# Substitutions at the interface between a nanobody and FliS

The surface covered by the nanobody is a helical patch on the flagellar secretion chaperone FliS from Curvibacter. One part is largely polar, with amide and charged side chains, while the other presents aliphatic and aromatic groups among polar ones.

Target sequence: MFTPVSTRAASAYQRVGVETSITGADPHQLVVLLFDGLLDSLSKVSGAMRRGDIQEKSRYLNKAIQILQDGLRGVLNEKEGGDVAKNLDSLYSYAVFELTKANLSNSPEAVQSVIELIRPVAEAWKAIRPQTR

Starting nanobody sequence: QVQLVESGGGLVQPGGSLRLSCAASGFSVDDYAMTWVRQAPGKGPEWIAVIYPRFLTLRTDSTKGRFTISRDNAKNTLYLQMTSLKPEDTALYYCAKSRGRYTFLDLDYRGPGTQVTVSS

Modelled complex:
């Protein structure tokens, strides 16, 4: 009997529109992909701000906030995650709040601050589950 | 087919309260970032508050926490609760729909607005 992919992780992944097969994907790997997509999108926001490219800024801010709100927050398991899940939920909400403010101020520095907030969490997540090297 | 209709404005004394409503049709208010904007005579538009899907909100510092955005998904209606109103709050208030789910500054539809006048 095949173990199904977590419905919560699969649904969050589909909501953020990452182009890859999610059938059979490891839930831990799906979260890694969300963090990678988030950090990539944030880097692109910062670049768009420096170029004055309002359309690309809006596009990648939308994607970043969608990954945070619908993706990363969508996969949190409050029943089993306890304080860690609550702390992560607060962190992701704070990130969305700061990105909305960064949009208003058109501040690449504010976006960089969010990158530095998220990066250690992404690295910790990758380290939690041993992977084939 | 998208429609936004504001109501609840009017004349109010300084220190008073109002609740503005924005009835939406043609889309679900829970699918898009929704924004309240005001425009005072002779001034450009000023955003007041945004509500994202999943109930996260942000509001402008200029109102110093006196205005709160909310929505009722069952009624497909957006609200702005205003308290401690001051004469400088006199403006046309309108709600707006974002083009995308989280593109709060990229607005594609707005309502005609409801006038709020704060005067003795």
């Amino acid at each position: 009997m095949f173990t199904p992919v977590s419905t919560r992780a699969a649904s969050a992944y589909q909501r953020v529109g990452v182009e890859t097969s999610i059938t059979g994907a490891d839930p831990h790997q799906l979260v890694v992909l969300l963090f990678d997509g988030l950090l990539d999108s944030l880097s692109k926001v910062s670049g768009a701000m420096r170029r004055g490219d309002i359309q690309e800024k809006s596009r990648y801010l939308n994607k970043a906030i969608q990954i945070l709100q619908d993706g990363l927050r969508g996969v949190l398991n409050e029943k089993e995650g306890g304080d860690v899940a609550k702390n992560l939920d607060s962190l992701y909400s704070y990130a969305v709040f700061e990105l909305t403010k960064a949009n208003l101020s058109n501040s690449p520095e504010a976006v960089q601050s969010v990158i530095e907030l998220i990066r250690p969490v992404a690295e910790a997540w990758k380290a939690i589950r041993p992977q084939t090297r | 087919q998208v429609q936004l209709v504001e109501s609840g404005g009017g004349l109010v004394q300084p220190g008073g309260s109002l609740r503005l409503s924005c009835a939406a049709s043609g889309f679900s208010v829970d699918d898009y970032a929704m924004t309240w904007v005001r425009q005072a005579p002779g001034k450009g538009p000023e955003w007041i508050a945004v509500i994202y899907p999943r109930f996260l909100t942000l509001r402008t510092d200029s109102t110093k926490g006196r205005f709160t955005i909310s929505r009722d998904n069952a009624k497909n209606t957006l609200y702005l609760q205003m308290t401690s109103l001051k004469p400088e709050d006199t403006a046309l208030y309108y709600c707006a729909k974002s083009r995308g789910r989280y593109t709060f500054l990229d607005l594609d539809y707005r309502g005609p607005g409801t006038q709020v006048t704060v005067s003795s």

Numbering is sequential along each chain and follows no antibody scheme. All structures and effects on binding are computed predictions, presumably reasonable but not measured.

In the starting model, the nanobody's CDR2 loop meets target Gln69, Val96, Phe97, Thr100 and Lys101. CDR3 lies against the target helix spanning Asn62 to Asp70 and reaches across to Thr100, Asn103 and Leu104. Each round makes one substitution in the current lead, the best design so far, and is judged against it.

## Polar side chains of CDR2 and CDR3

In round 1, p.Tyr52Phe underperforms the starting design in silico by a wide margin and is set aside. Tyr52 in CDR2 rests against target Val96 and Thr100 and forms a hydrogen bond with Thr100. Phenylalanine keeps the ring but lacks the hydroxyl, which suggests that this bond matters. The variant cannot be placed reliably on the target, so its own contacts are unknown.

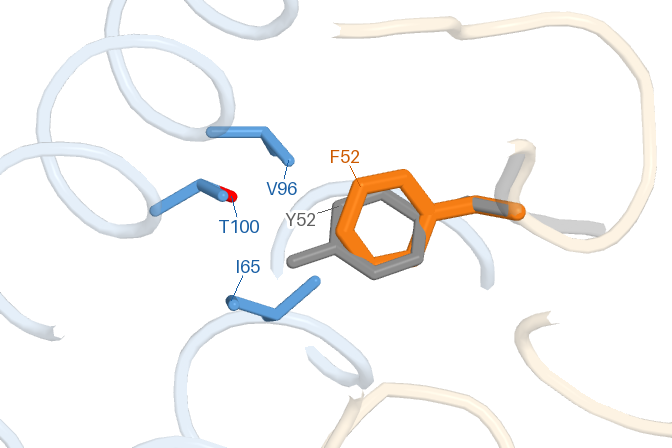
The p.Tyr52Phe variant laid onto the lead's pose, with the old side chain in gray, the new one in orange and target Ile65, Val96 and Thr100 in blue. Each close-up shows one of several predicted models, with close polar atoms joined by dashes; the text goes by what most predictions agree on, which may be fewer bonds.

Round 2 introduces p.Arg101Glu, and predicted binding is far weaker. In the starting design, which remains the current lead, Arg101 of CDR3 forms a salt bridge with target Asp70. No dependable complex emerges for the variant, but glutamate would remove the positive partner and could repel the aspartate.

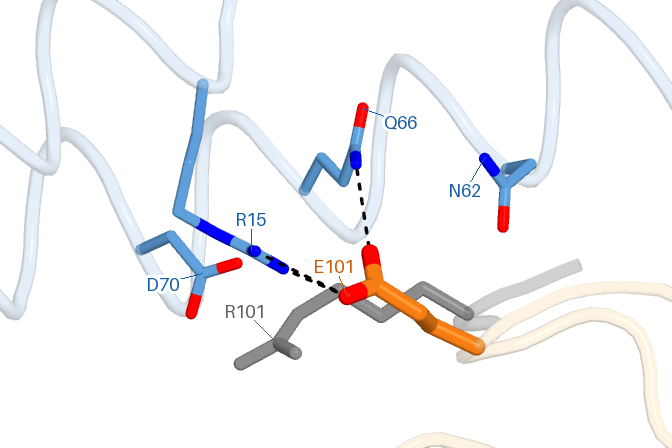
The p.Arg101Glu substitution beside target Arg15, Asn62, Gln66 and Asp70.

In round 3, p.Thr103Ser is favored by the calculation, and this variant becomes the current lead. Thr103 in CDR3 lies against target Asn62. Serine preserves that contact and adds a hydrogen bond from its backbone to Asn62, while neighboring binder Phe104 gains contact with target Asn103. Serine is threonine without the branching methyl group, so the loop plausibly has more freedom to settle against the target.

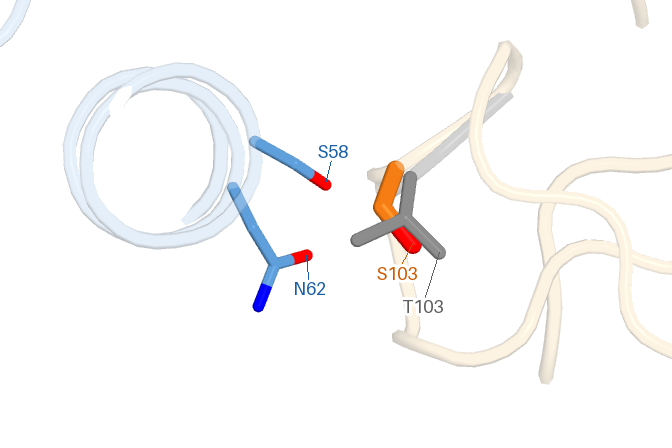
The p.Thr103Ser substitution with target Ser58 and Asn62.

With p.Tyr52Arg in round 4, the nanobody is much less likely to bind, by the model, and Tyr52 stays. The variant's position on FliS is unresolved. Arginine can donate hydrogen bonds, but its flexible, charged chain is probably a poor replacement for a ring seated on target Val96 and Thr100. Together with the phenylalanine result, this suggests that the site needs both ring and hydroxyl.

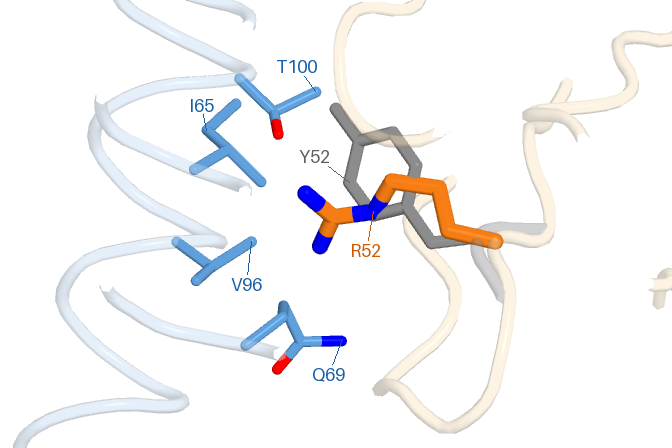
The p.Tyr52Arg variant overlaid on the lead's pose, near target Ile65, Gln69, Val96 and Thr100.

## CDR3 side chains against the target helices

Round 5 tests p.Leu105Pro, which is strongly disfavored by the calculation and is dropped. Leu105 in CDR3 nestles against target Asn103 and Leu104, whereas the variant yields no trustworthy arrangement. Proline has a shorter reach, restricts the backbone and lacks an amide hydrogen, so it may both sacrifice packing and distort the loop.

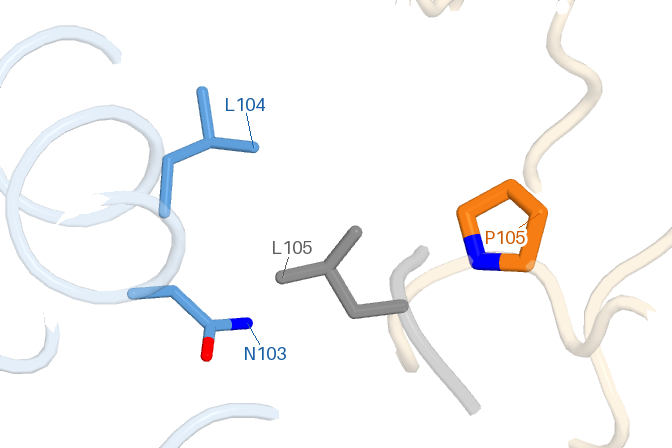
The p.Leu105Pro variant superimposed on the lead's pose, with target Asn103 and Leu104.

At the same position, p.Leu105Trp in round 6 makes predicted binding much weaker, leaving the current lead unchanged. Tryptophan is hydrophobic, like leucine, but its rigid indole may be too large for the space beside target Asn103 and Leu104. Without a reliable model of the complex, such crowding remains an inference.

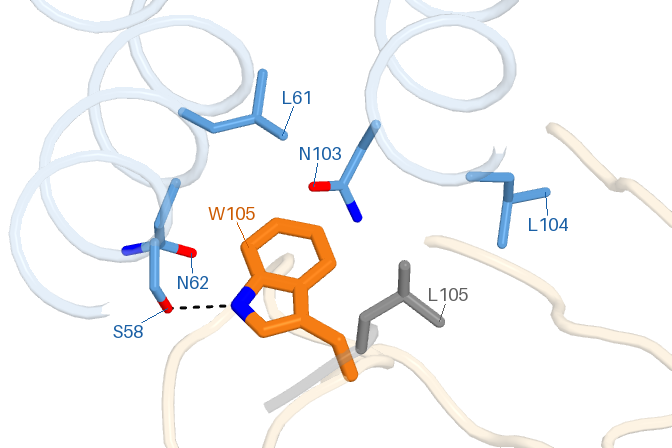
The p.Leu105Trp substitution among target Ser58, Leu61, Asn62, Asn103 and Leu104.

The round 7 variant, p.Leu105Arg, greatly underperforms in silico and is not retained. Its binding geometry is uncertain, but a charged group would be costly to bury where leucine meets target Asn103 and Leu104. The proline, tryptophan and arginine results are all consistent with a site suited to a medium-sized, nonpolar side chain on an unconstrained backbone.

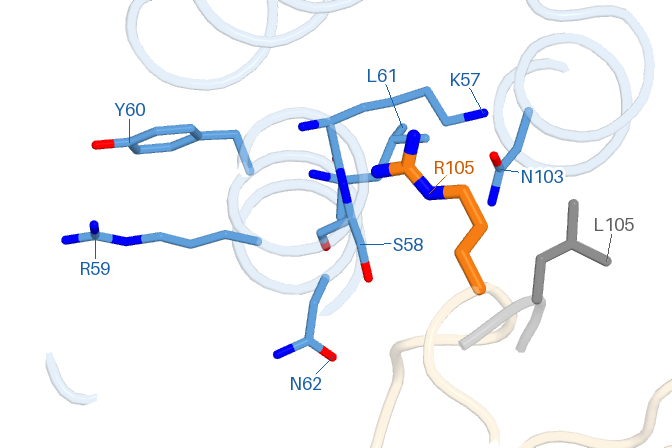
The p.Leu105Arg variant laid onto the lead's pose, with target Lys57 through Asn62 and Asn103.

For p.Tyr102Leu in round 8, binding is far less likely, by the model, so the current lead stands. Tyr102 in CDR3 spreads over target Asn62, Ile65, Gln66, Gln69 and Asp70, hydrogen bonding to Asp70 and, through its backbone, to Asn62. Leucine offers neither the broad, flat ring nor the hydroxyl, which may be why no convincing bound structure is obtained.

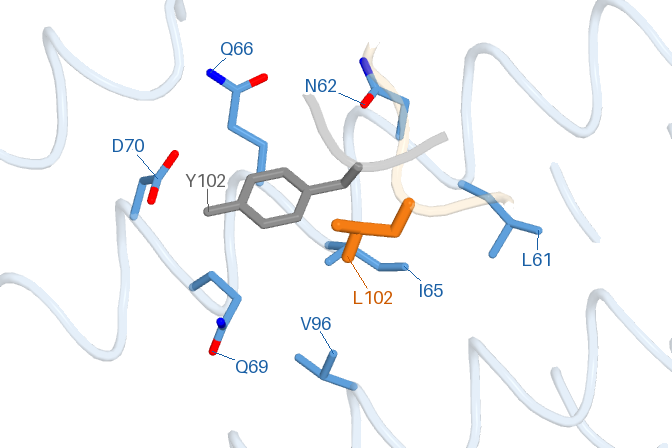
The p.Tyr102Leu variant overlaid on the lead's pose, with target residues including Asn62, Ile65, Gln66, Gln69 and Asp70.

## The patch around target Val96 and the edge of CDR3

In round 9, p.Leu56Phe outperforms the current lead in silico and is carried forward alongside Ser103. Leu56 in CDR2 touches target Val96, and phenylalanine extends that contact to Phe97 and Thr100. Binder Tyr52 also comes into contact with target Ile65. The larger aromatic side chain appears to cover this mostly nonpolar patch more fully, perhaps seating the rest of CDR2 more closely.

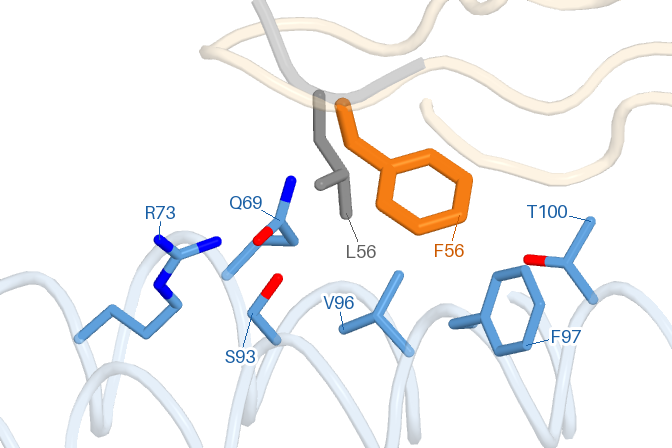
The p.Leu56Phe substitution with target Gln69, Arg73, Ser93, Val96, Phe97 and Thr100.

Round 10 brings p.Gly100Ile, which the calculation heavily disfavors, and glycine is kept. Gly100 in CDR3 only grazes target Asn62, and the variant has no well-defined placement, so the contacts do not explain the result. Possibly the loop needs a backbone shape open to glycine, or has no room for a branched side chain.

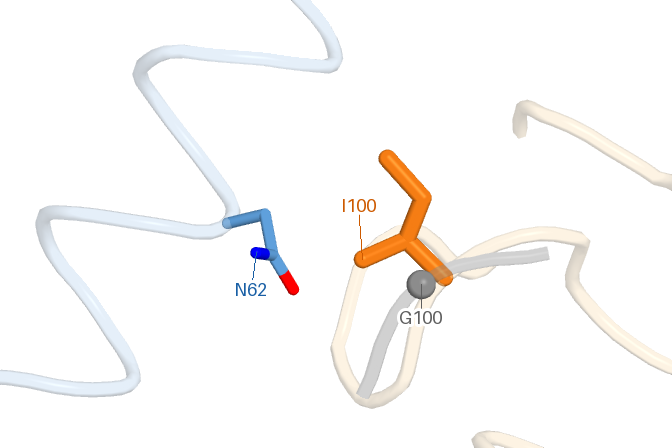
The p.Gly100Ile substitution next to target Asn62.

After p.Phe56Arg in round 11, predicted binding is far weaker, and the current lead retains Phe56. The substitution removes the ring that covers target Val96, Phe97 and Thr100, and no credible complex is predicted. Since both leucine and phenylalanine support a modelled interface, the likely difficulty is placing a charge against a largely hydrophobic surface.

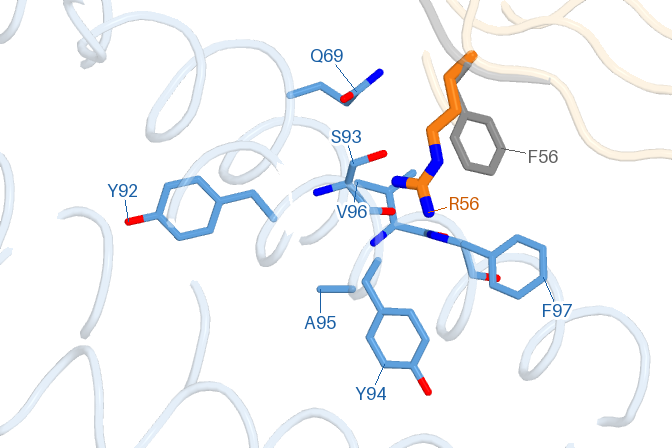
The p.Phe56Arg variant superimposed on the lead's pose, with target Gln69 and Tyr92 through Phe97.

## CDR3 around target Asn62, Asp70 and Leu104

In round 12, p.Tyr102Gly underperforms severely in silico and is discarded. Glycine could in principle keep the backbone hydrogen bond to target Asn62, but it has no side chain to lie along the helix or bond with Asp70. Although the variant's contacts cannot be assigned, the result agrees with that for leucine in pointing to the tyrosine side chain itself.

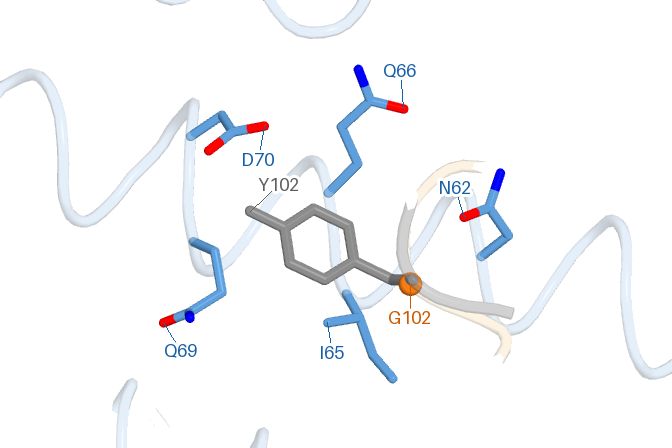
The p.Tyr102Gly variant laid onto the lead's pose, facing target Asn62, Ile65, Gln66, Gln69 and Asp70.

Round 13 examines p.Arg101Val, which is much less likely to bind, by the model, and is not adopted. In the current lead, Arg101 makes a backbone hydrogen bond to target Asn62 as well as its salt bridge with Asp70. Valine keeps the former and loses the latter. In CDR2, Pro53 and Arg54 also lose their hydrogen bonds to target Gln69, and Arg54 no longer rests against it. The salt bridge may therefore help to position both loops.

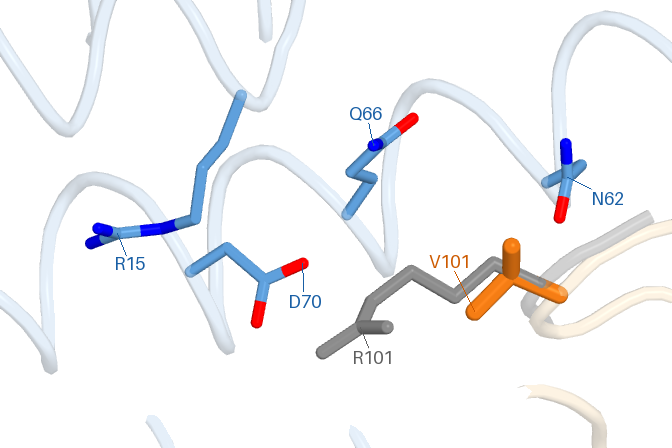
The p.Arg101Val substitution near target Arg15, Asn62, Gln66 and Asp70.

Round 14 applies p.Leu105Trp to a lead that now carries Phe56; the variant is strongly disfavored by the calculation, and leucine stays. As in round 6, replacing the side chain that meets target Asn103 and Leu104 leaves the complex poorly defined. The added CDR2 packing apparently does not offset the presumed misfit of the indole.

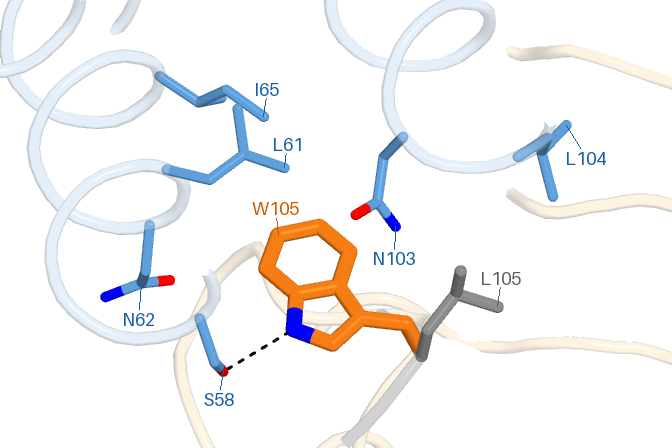
The p.Leu105Trp substitution with target Ser58, Leu61, Asn62, Ile65, Asn103 and Leu104.

With p.Arg101Ile in round 15, predicted binding is much weaker, and the current lead is unchanged. Isoleucine cannot form the salt bridge with target Asp70, and the prediction is too uncertain to show whether the backbone bond to Asn62 survives. Glutamate, valine and isoleucine all lack arginine's positive charge and reach, the simplest explanation for their shared outcome.

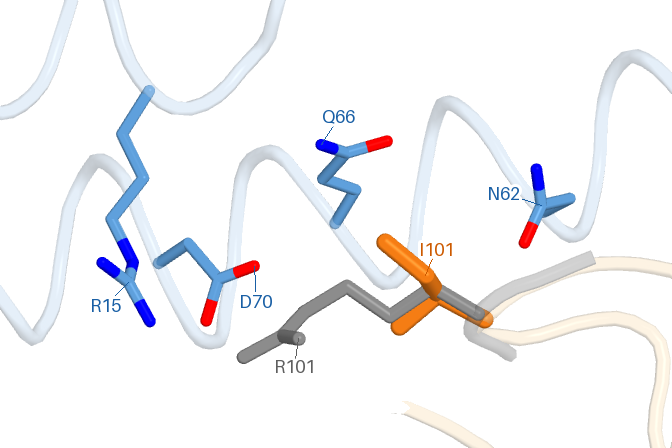
The p.Arg101Ile variant overlaid on the lead's pose, beside target Arg15, Asn62, Gln66 and Asp70.

## The whole interface

The best design in the series is p.Leu56Phe + p.Thr103Ser. It far outperforms the starting design in silico, and its interface is predicted with moderate confidence.

Final nanobody sequence: QVQLVESGGGLVQPGGSLRLSCAASGFSVDDYAMTWVRQAPGKGPEWIAVIYPRFFTLRTDSTKGRFTISRDNAKNTLYLQMTSLKPEDTALYYCAKSRGRYSFLDLDYRGPGTQVTVSS

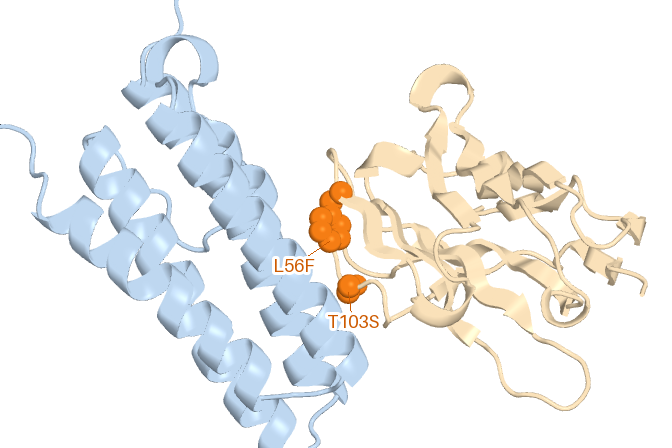
The final complex, with FliS in pale blue, the nanobody in pale orange and the side chains from p.Leu56Phe + p.Thr103Ser as orange spheres.

On the polar side of this FliS surface, the predictions favor a binder that engages target Asp70 with a long, positive side chain at position 101 and a tyrosine at 102. The backbone of binder residues 101 to 103 bonds with target Asn62, and the small serine is preferred to threonine at 103.

On the more hydrophobic side, they favor binder Tyr52, with its ring and its hydrogen bond to target Thr100, phenylalanine over leucine at 56, and a leucine at 105. Binder Trp47 in the framework, Leu58 and Phe104 add packing, and Pro53 and Arg54 hold target Gln69, although these positions are untested.

The calculations argue against removing the charge at binder position 101, replacing either Tyr52 or Tyr102, placing arginine at 56 or 105, putting proline or tryptophan at 105, and exchanging Gly100 for a bulky, branched residue.